The starting design was a 75-residue minibinder set against an esterase/lipase/thioesterase family active site protein from Nitrosomonadaceae.

Target sequence: MPHILGRQVDRRSQPRDCKPLDKFIYCEYRYMSTPTVVLLHGFLGFSRWGPIEQFRGVEKALARKDIKPLIPEVPGAGTIAERAETLANKLFRGRAPAFALVAHSMGGLDARYLISHFDADRRVKSLLTVSTPHRGSPLAQWFLEAKGPVPAWIRHIGTPALAELTPAACEAMQIPDRPDVAYSSYASCRPLEELPFWLRPYAKVMREDNDGMVPVASAGWGKFRGTLRADHIELLGWSLALPDRQSARPFNHRQFWIEAAHQAIAAAEGKES

Starting binder sequence: MKLKDIVEGTDDEELKRLLRKFVDDEEEMTQEEFQRFMRKLNKYALTSMTEEQIITVSAVFFLYFFLGVDIKEFQ

Here is the predicted structure of the unmutated complex.
Amino acid sequence: MPHILGRQVDRRSQPRDCKPLDKFIYCEYRYMSTPTVVLLHGFLGFSRWGPIEQFRGVEKALARKDIKPLIPEVPGAGTIAERAETLANKLFRGRAPAFALVAHSMGGLDARYLISHFDADRRVKSLLTVSTPHRGSPLAQWFLEAKGPVPAWIRHIGTPALAELTPAACEAMQIPDRPDVAYSSYASCRPLEELPFWLRPYAKVMREDNDGMVPVASAGWGKFRGTLRADHIELLGWSLALPDRQSARPFNHRQFWIEAAHQAIAAAEGKES
Amino acid sequence: MKLKDIVEGTDDEELKRLLRKFVDDEEEMTQEEFQRFMRKLNKYALTSMTEEQIITVSAVFFLYFFLGVDIKEFQ
């Protein structure tokens, strides 16, 4: 029965008390004391398509569990710092006193930057990342150096965004953890034959366990929660492989994101110890 | 090489229509259309595309989906 609220923000008048709840008290504003869940995606192209959800069906599934997440848009092709600043402006404009962040892919790097550099009031309490390239991706390096059939104009268009995702750039990046934030992570992995066509060239380049875009070894940060059997796109609910191979081993993304949201909330509230 | 030319060899008119909708961006694609488009493209790629075509499409999709490069940059 946490409360909350203890902020003075006026939240109301005070001094009321409820514990037992029927007393006056700081009425505990149960929904006000619970951290706001934020879903952060790394698939920036989808934000241009209004009816297509990046987290397919997840918002509705969370609503059935009484969780109403924020799912902010971020600009494509910007630097991590620029995207993180945009996210901070969007999240901190409102009055929510606490956030639990759940991030897919590159969204986890944006989140770490935001926590380290833009959260002066310490409103973010937890970050759970899913297949975030914390230590970079060899795929980004391969694109920057590739010769042969990858057209030079495609490489040129991608260069600014790719430069931050190489293993060397991520190793050099200064994004210190905050001791008051609970960090945790999942990786994901599928064998080559379970990947959709357009991830297979990438999986071959990486030559280590990966989900088609991010190696397992790059995805762990903070408390490592495990490796999911899913490809990078399937994590969001988009199955793009041949149906008979994917349907033999489906990933239940809606159930996963519900569990991840609960884990991030519990971590934010200090209830995982 | 343009994305729309990559499926010129298919007799699947729905795949051609969905690709034009995806690249020309004149109408929004529904979630069901997007799923069908990607599954049809996946099947066509595994049966009929050259390795060079697959690498090119893969690079465009990586930049578009992962990094948010505007799809118009690839037309």
């Amino acid at each position: 029965m946490p409360h909350i609220l203890g902020r003075q923000v006026d939240r109301r008048s005070q001094p009321r008390d409820c514990k037992p709840l029927d007393k006056f008290i700081y009425c505990e504003y149960r929904y006000m004391s619970t951290p706001t869940v934020v879903l952060l995606h790394g698939f920036l192209g989808f934000s241009r398509w209004g009816p297509i959800e990046q987290f397919r069906g997840v918002e509705k599934a969370l609503a059935r569990k009484d969780i109403k997440p924020l799912i902010p848009e971020v600009p494509g092709a910007g630097t991590i710092a620029e995207r993180a600043e945009t996210l901070a402006n969007k999240l901190f404009r409102g009055r929510a006193p606490a956030f639990a962040l759940v991030a897919h892919s590159m969204g986890g790097l944006d989140a770490r930057y935001l926590i380290s550099h833009f959260d002066a009031d310490r409103r973010v309490k937890s970050l759970l990342t899913v297949s975030t390239p914390h230590r970079g991706s060899p795929l980004a390096q391969w694109f920057l150096e590739a010769k042969g059939p990858v057209p030079a104009w495609i490489r040129h268009i991608g260069t600014p965004a790719l430069a931050e995702l190489t293993p060397a750039a991520c190793e050099a990046m200064q994004i210190p953890d905050r001791p008051d934030v609970a960090y945790s992570s999942y990786a994901s992995c599928r064998p080559l034959e379970e990947l959709p066509f357009w991830l297979r060239p990438y999986a071959k380049v990486m030559r280590e366990d990966n989900d088609g875009m991010v190696p397992v070894a790059s995805a762990g940060w903070g408390k490592f929660r495990g490796t999911l059997r899913a490809d990078h796109i399937e994590l969001l609910g988009w199955s793009l492989a041949l149906p008979d191979r994917q349907s033999a081993r489906p990933f239940n993304h809606r159930q996963f994101w519900i569990e991840a949201a609960h884990q991030a909330i519990a971590a934010a509230e200090g209830k995982e110890s | 090489m343009k994305l729309k030319d990559i499926v010129e060899g298919t007799d699947d008119e729905e795949l051609k229509r969905l690709l034009r909708k995806f690249v020309d961006d004149e109408e929004e694609m529904t979630q069901e259309e997007f799923q069908r488009f990607m599954r049809k493209l996946n099947k066509y790629a595994l049966t009929s595309m050259t390795e060079e075509q697959i690498i090119t499409v893969s690079a465009v999709f990586f930049l578009y989906f992962f990094l948010g490069v505007d799809i118009k940059e690839f037309q």

The binder rested mainly on its third and fourth helices. Helix 3 laid F34, M38 and L41 across a hydrophobic surface that included target F46, W49, W238, L240 and F197. Helix 4 set F62 against target F143 and Y202, F65 against target F46 and W198, and F66 against target F43 and M106. Nothing was measured in an assay; all structures and binding outcomes were computed. Each variant was made from and compared with the reference, meaning the best design so far.

Introducing M to I at position 29 into the binder sharply decreased its predicted affinity. In the reference, this loop methionine lay against target W49. The variant could not be placed reliably on the target, so there were no new contacts to inspect. A shorter, branched side chain may have suited the loop poorly. M29 stayed.

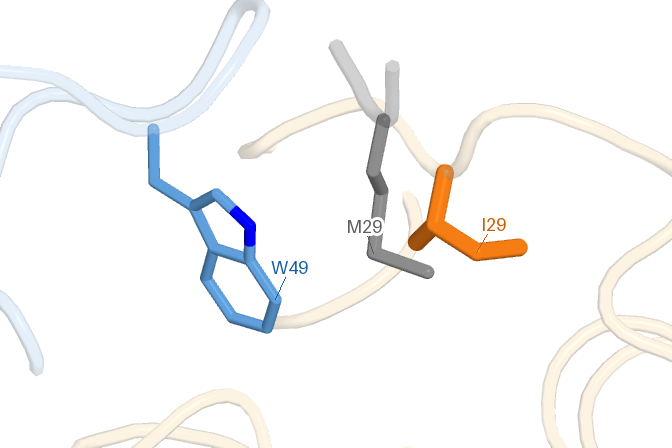
M to I at binder position 29 beside target W49, with the old side chain gray, the new one orange and the target blue. Dashes in these pictures mark polar contacts in a single prediction; the description keeps to bonds found in a majority of the models.

Seemingly, the variant with F to M at position 65 had about the same predicted affinity as the reference. On helix 4, F65 had touched target F46 and W198 and made a backbone hydrogen bond to target L44. Methionine kept F46 and that bond, traded W198 for target W49, and added a backbone bond to target G45. Gains and losses perhaps balanced, and the reference was retained.

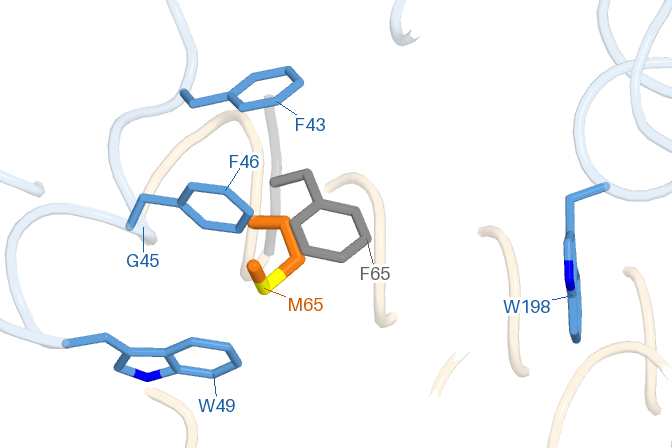
F to M at binder position 65, with target F43, G45, F46, W49 and W198.

Flagging E to K at position 28, A to Y at position 59 and F to D at position 61 together: predicted to be far looser than the reference. Binder loop residue E28 had only grazed the target. On helix 4, A59 had fitted against target F143 and I154, and F61 against target W198. No dependable binding mode emerged. Crowding by tyrosine or burial of aspartate were plausible causes, but no replacement was isolated, and none was kept.

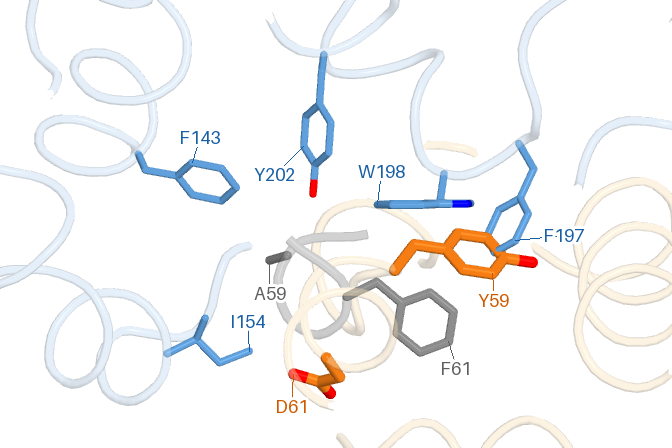
A to Y at binder position 59 and F to D at position 61, laid onto the earlier design's pose near target F143, I154, W198 and Y202.

The variant with L to I at position 63 gave a large predicted affinity loss. L63 had reached from helix 4 to target G158 and L162, whereas the isoleucine variant had no trustworthy placement. The two side chains are the same size, so branching close to the helical backbone may have been the difficulty. Leucine remained.

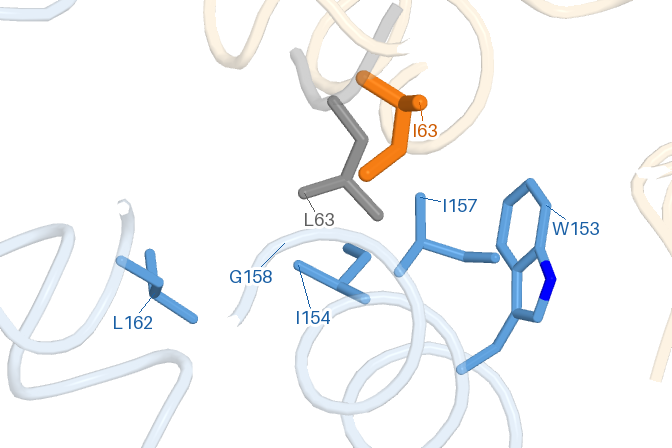
L to I at binder position 63, with target W153, I154, I157, G158 and L162.

Introducing Q to E at position 35 increased the binder's predicted affinity. The helix 3 glutamine had leaned on target W238; glutamate instead formed a salt bridge with target R56. Adding a complementary charge with little change in shape likely helped, even though binder Y64 lost its contacts with target G45. This variant became the reference.

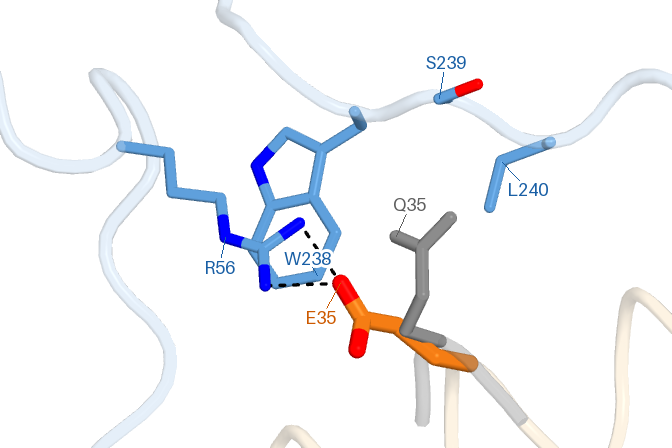
Q to E at binder position 35, with target R56, W238, S239 and L240.

Compared with that reference, the variant with N to E at position 42 had higher modelled affinity. On helix 3, asparagine had touched target F197 and hydrogen bonded to the target backbone at F197 and L240. Glutamate gave up those bonds but lay against target A241 and L242 as well as F197, suggesting that its extra length was useful. E42 was carried forward with E35.

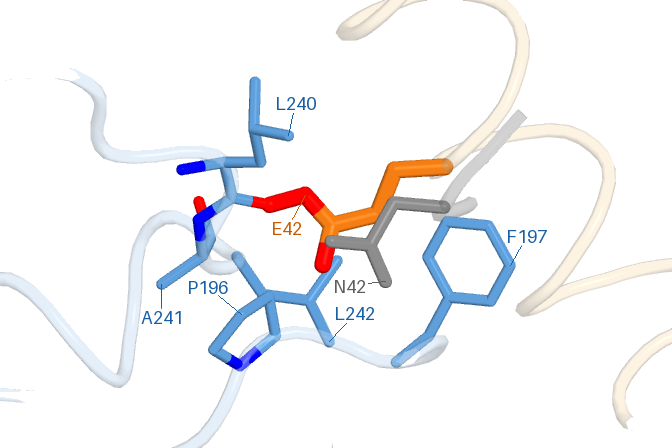
N to E at binder position 42, with target P196, F197, L240, A241 and L242.

Flagging E to R at position 27: expected to bind more loosely than the reference. The loop glutamate had made no lasting contact with the target. Arginine came up against target R48, and repulsion between the positive charges may have outweighed new contacts from binder L3 and I6 to target W153. The replacement was dropped.

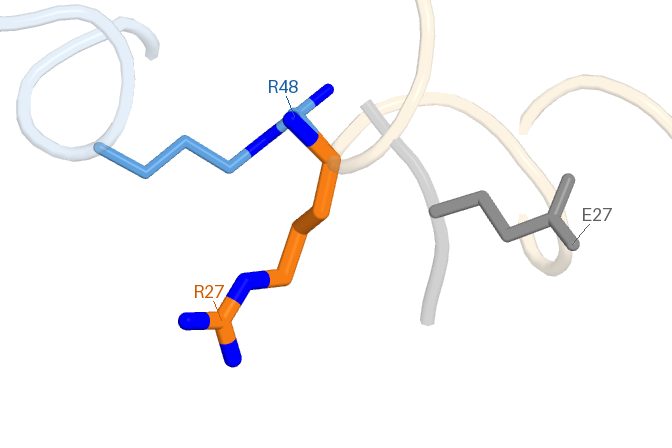
E to R at binder position 27 near target R48, with the old binder laid onto the new pose.

The variant with F to M at position 65, now made alongside E35 and E42, showed a predicted affinity loss. In this reference, F65 touched target F46 and W49 and made backbone bonds to target L44 and G45. Methionine shifted onto L44 and W198 and lost the G45 bond. Its earlier neutrality apparently depended on the surrounding design. F65 was kept.

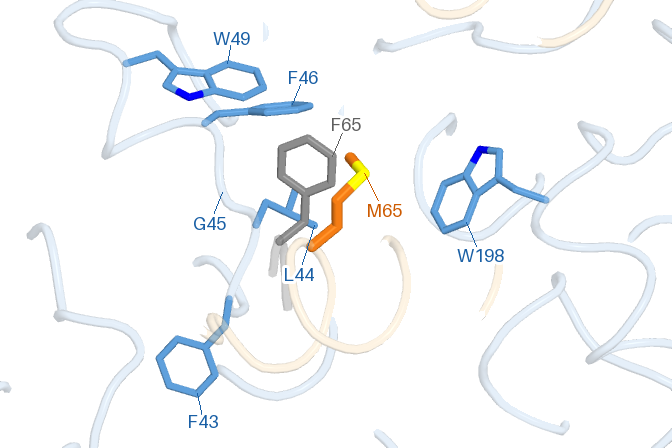
F to M at binder position 65, with target L44, G45, F46, W49 and W198.

Introducing F to Q at position 65 greatly decreased computed affinity. Glutamine touched only target L44, losing both the aromatic neighbours and the backbone bonds. A polar amide was probably a poor match for this hydrophobic patch, and the reference stood.

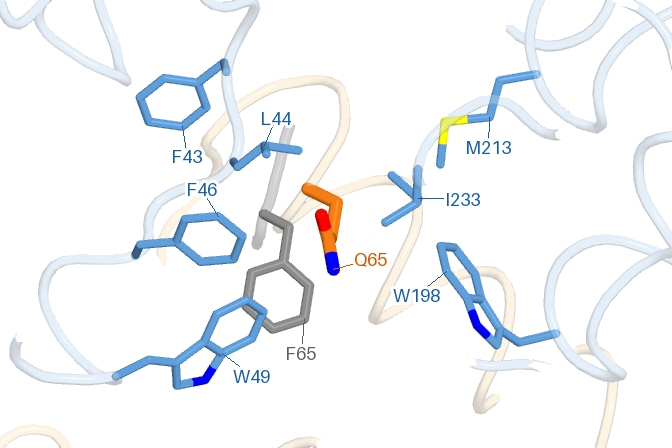
F to Q at binder position 65, with target F43, L44, F46, W49 and W198.

The variant with M to L at position 38 appeared far lower in predicted affinity than the reference. Both side chains reached from helix 3 to target L240, but binder L41 and V57 lost contact with target F197 in the variant. Branched leucine may have shifted how the helices sat; the contact at position 38 did not itself explain the loss. M38 stayed.

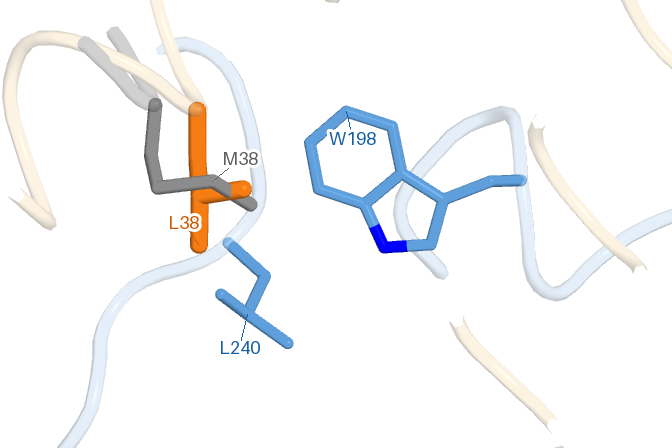
M to L at binder position 38, with target W198 and L240.

Flagging D to M at position 25: probably looser than the reference, as modelled. The loop aspartate had just brushed target R48, and methionine found no steady partner. Elsewhere, target W153 lost binder F74 and gained binder I6 and L63. Removing a negative charge near R48 may have mattered, though the contacts gave no clear explanation. The variant was set aside.

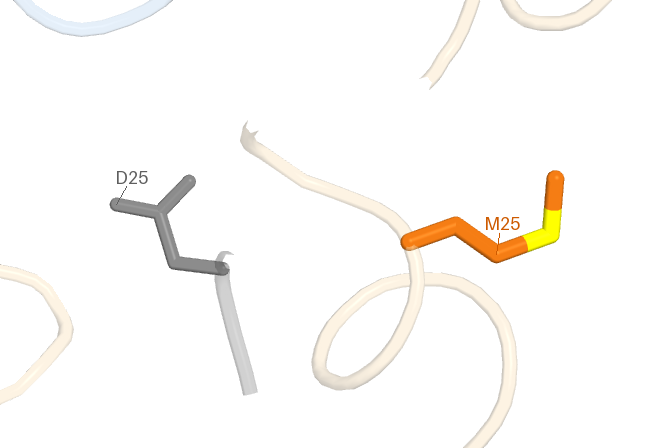
D to M at binder position 25, with the old binder laid onto the new pose and no target residue near enough to draw.

The variant with F to E at position 65 gave a large predicted affinity loss. Glutamate held the backbone bond to target L44 but lost the bond to target G45 and the packing against target F46 and W49. Placing a charge among those rings was likely costly. Phenylalanine was retained.

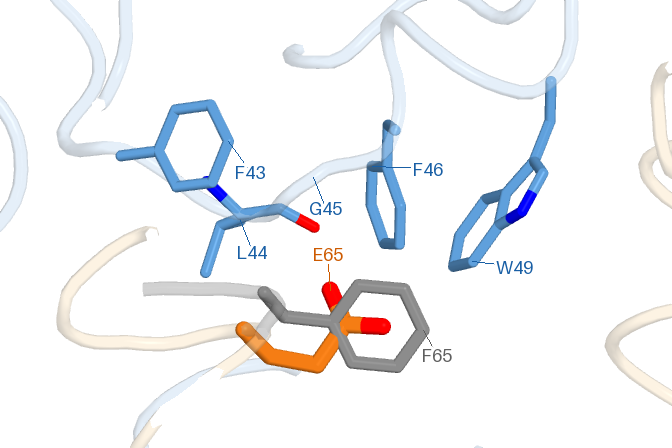
F to E at binder position 65, with target F43, L44, G45, F46 and W49.

Introducing L to Q at position 46 decreased predicted affinity. The helix 3 leucine had made only glancing contact with target L242, while glutamine rested on target F197. Binder E42 lost target A241, and several helix 4 contacts rearranged. No single change clearly accounted for the result, and L46 remained.

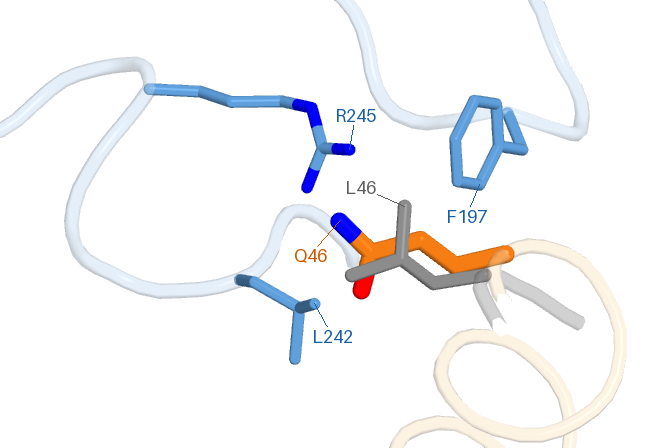
L to Q at binder position 46, with target F197, L242 and R245.

For the variant combining A to G at position 59, F to M at position 65 and L to F at position 67, modelled affinity was far below the reference. All three lay on helix 4. Glycine lost alanine's packing against target F143, P151 and I154, and methionine traded target F46 for W198. Phenylalanine kept target A161 and L162 and added M106 and L165. Lost packing and a more flexible helix may have outweighed that gain, but the effects could not be separated. None was adopted.

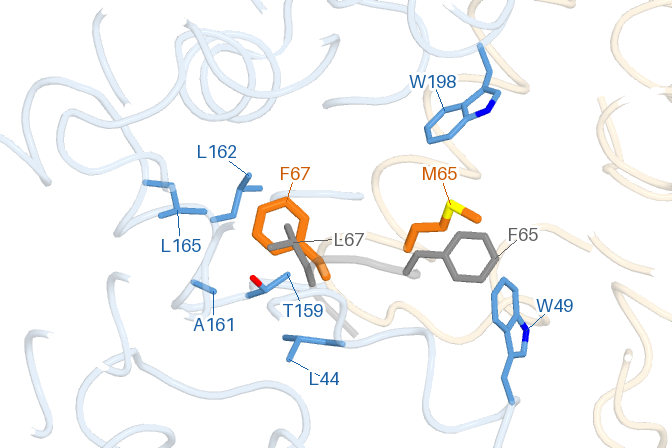
F to M at binder position 65 and L to F at position 67, with target L44, W49, A161, L162, L165 and W198.

Flagging Q to P at position 31, F to L at position 61 and L to A at position 63 together: predicted to be tighter than the reference. Proline, often well tolerated near the start of a helix, kept glutamine's contact with target W238 and added target W49 and E53. Leucine preserved the contact with target W198. Alanine only skimmed target I154 and I157, which L63 had pressed against along with target F143. Binder E26 also gained a salt bridge to target R48, although binder E32 approached the like-charged target E53. No one replacement could take the credit, and all three were kept.

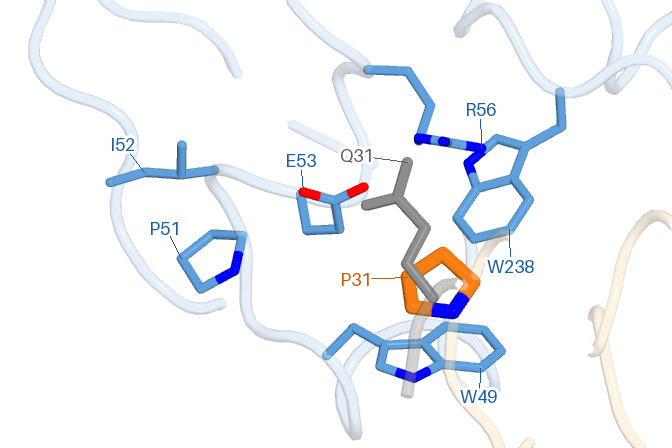
Q to P at binder position 31, with target W49, P51, I52, E53, R56 and W238.

That variant was the best overall, with a confidently modelled interface and predicted binding far better than at the start. It carried Q to P at position 31, Q to E at position 35, N to E at position 42, F to L at position 61 and L to A at position 63.

Final binder sequence: MKLKDIVEGTDDEELKRLLRKFVDDEEEMTPEEFERFMRKLEKYALTSMTEEQIITVSAVLFAYFFLGVDIKEFQ

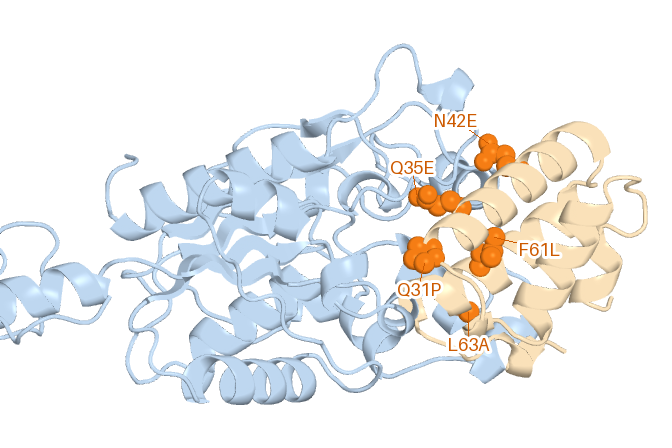
The whole final complex, with the target pale blue, the binder pale orange and side chains that differ from the start as orange spheres.

For this target, the predictions favored a hydrophobic binder face edged with acidic residues. Binder F34, M38, F62, F65 and F66 formed much of that face, although positions 34, 62 and 66 were never varied. Position 65 did best with phenylalanine against target F46, and positions 29 and 38 preferred methionine to the branched alternatives tried. Smaller side chains at positions 61 and 63 were accepted in combination with P31. Glutamate was favored at position 35, opposite target R56, and at position 42, where it packed near target F197 and, in the final complex, paired with target R245.

The predictions argued against polar or charged side chains at binder position 65, arginine beside target R48, isoleucine at position 63, glutamine at position 46 and methionine at position 25. Alanine remained the safer choice at position 59, and a hydrophobic side chain at position 61, though the evidence for both came only from combined replacements.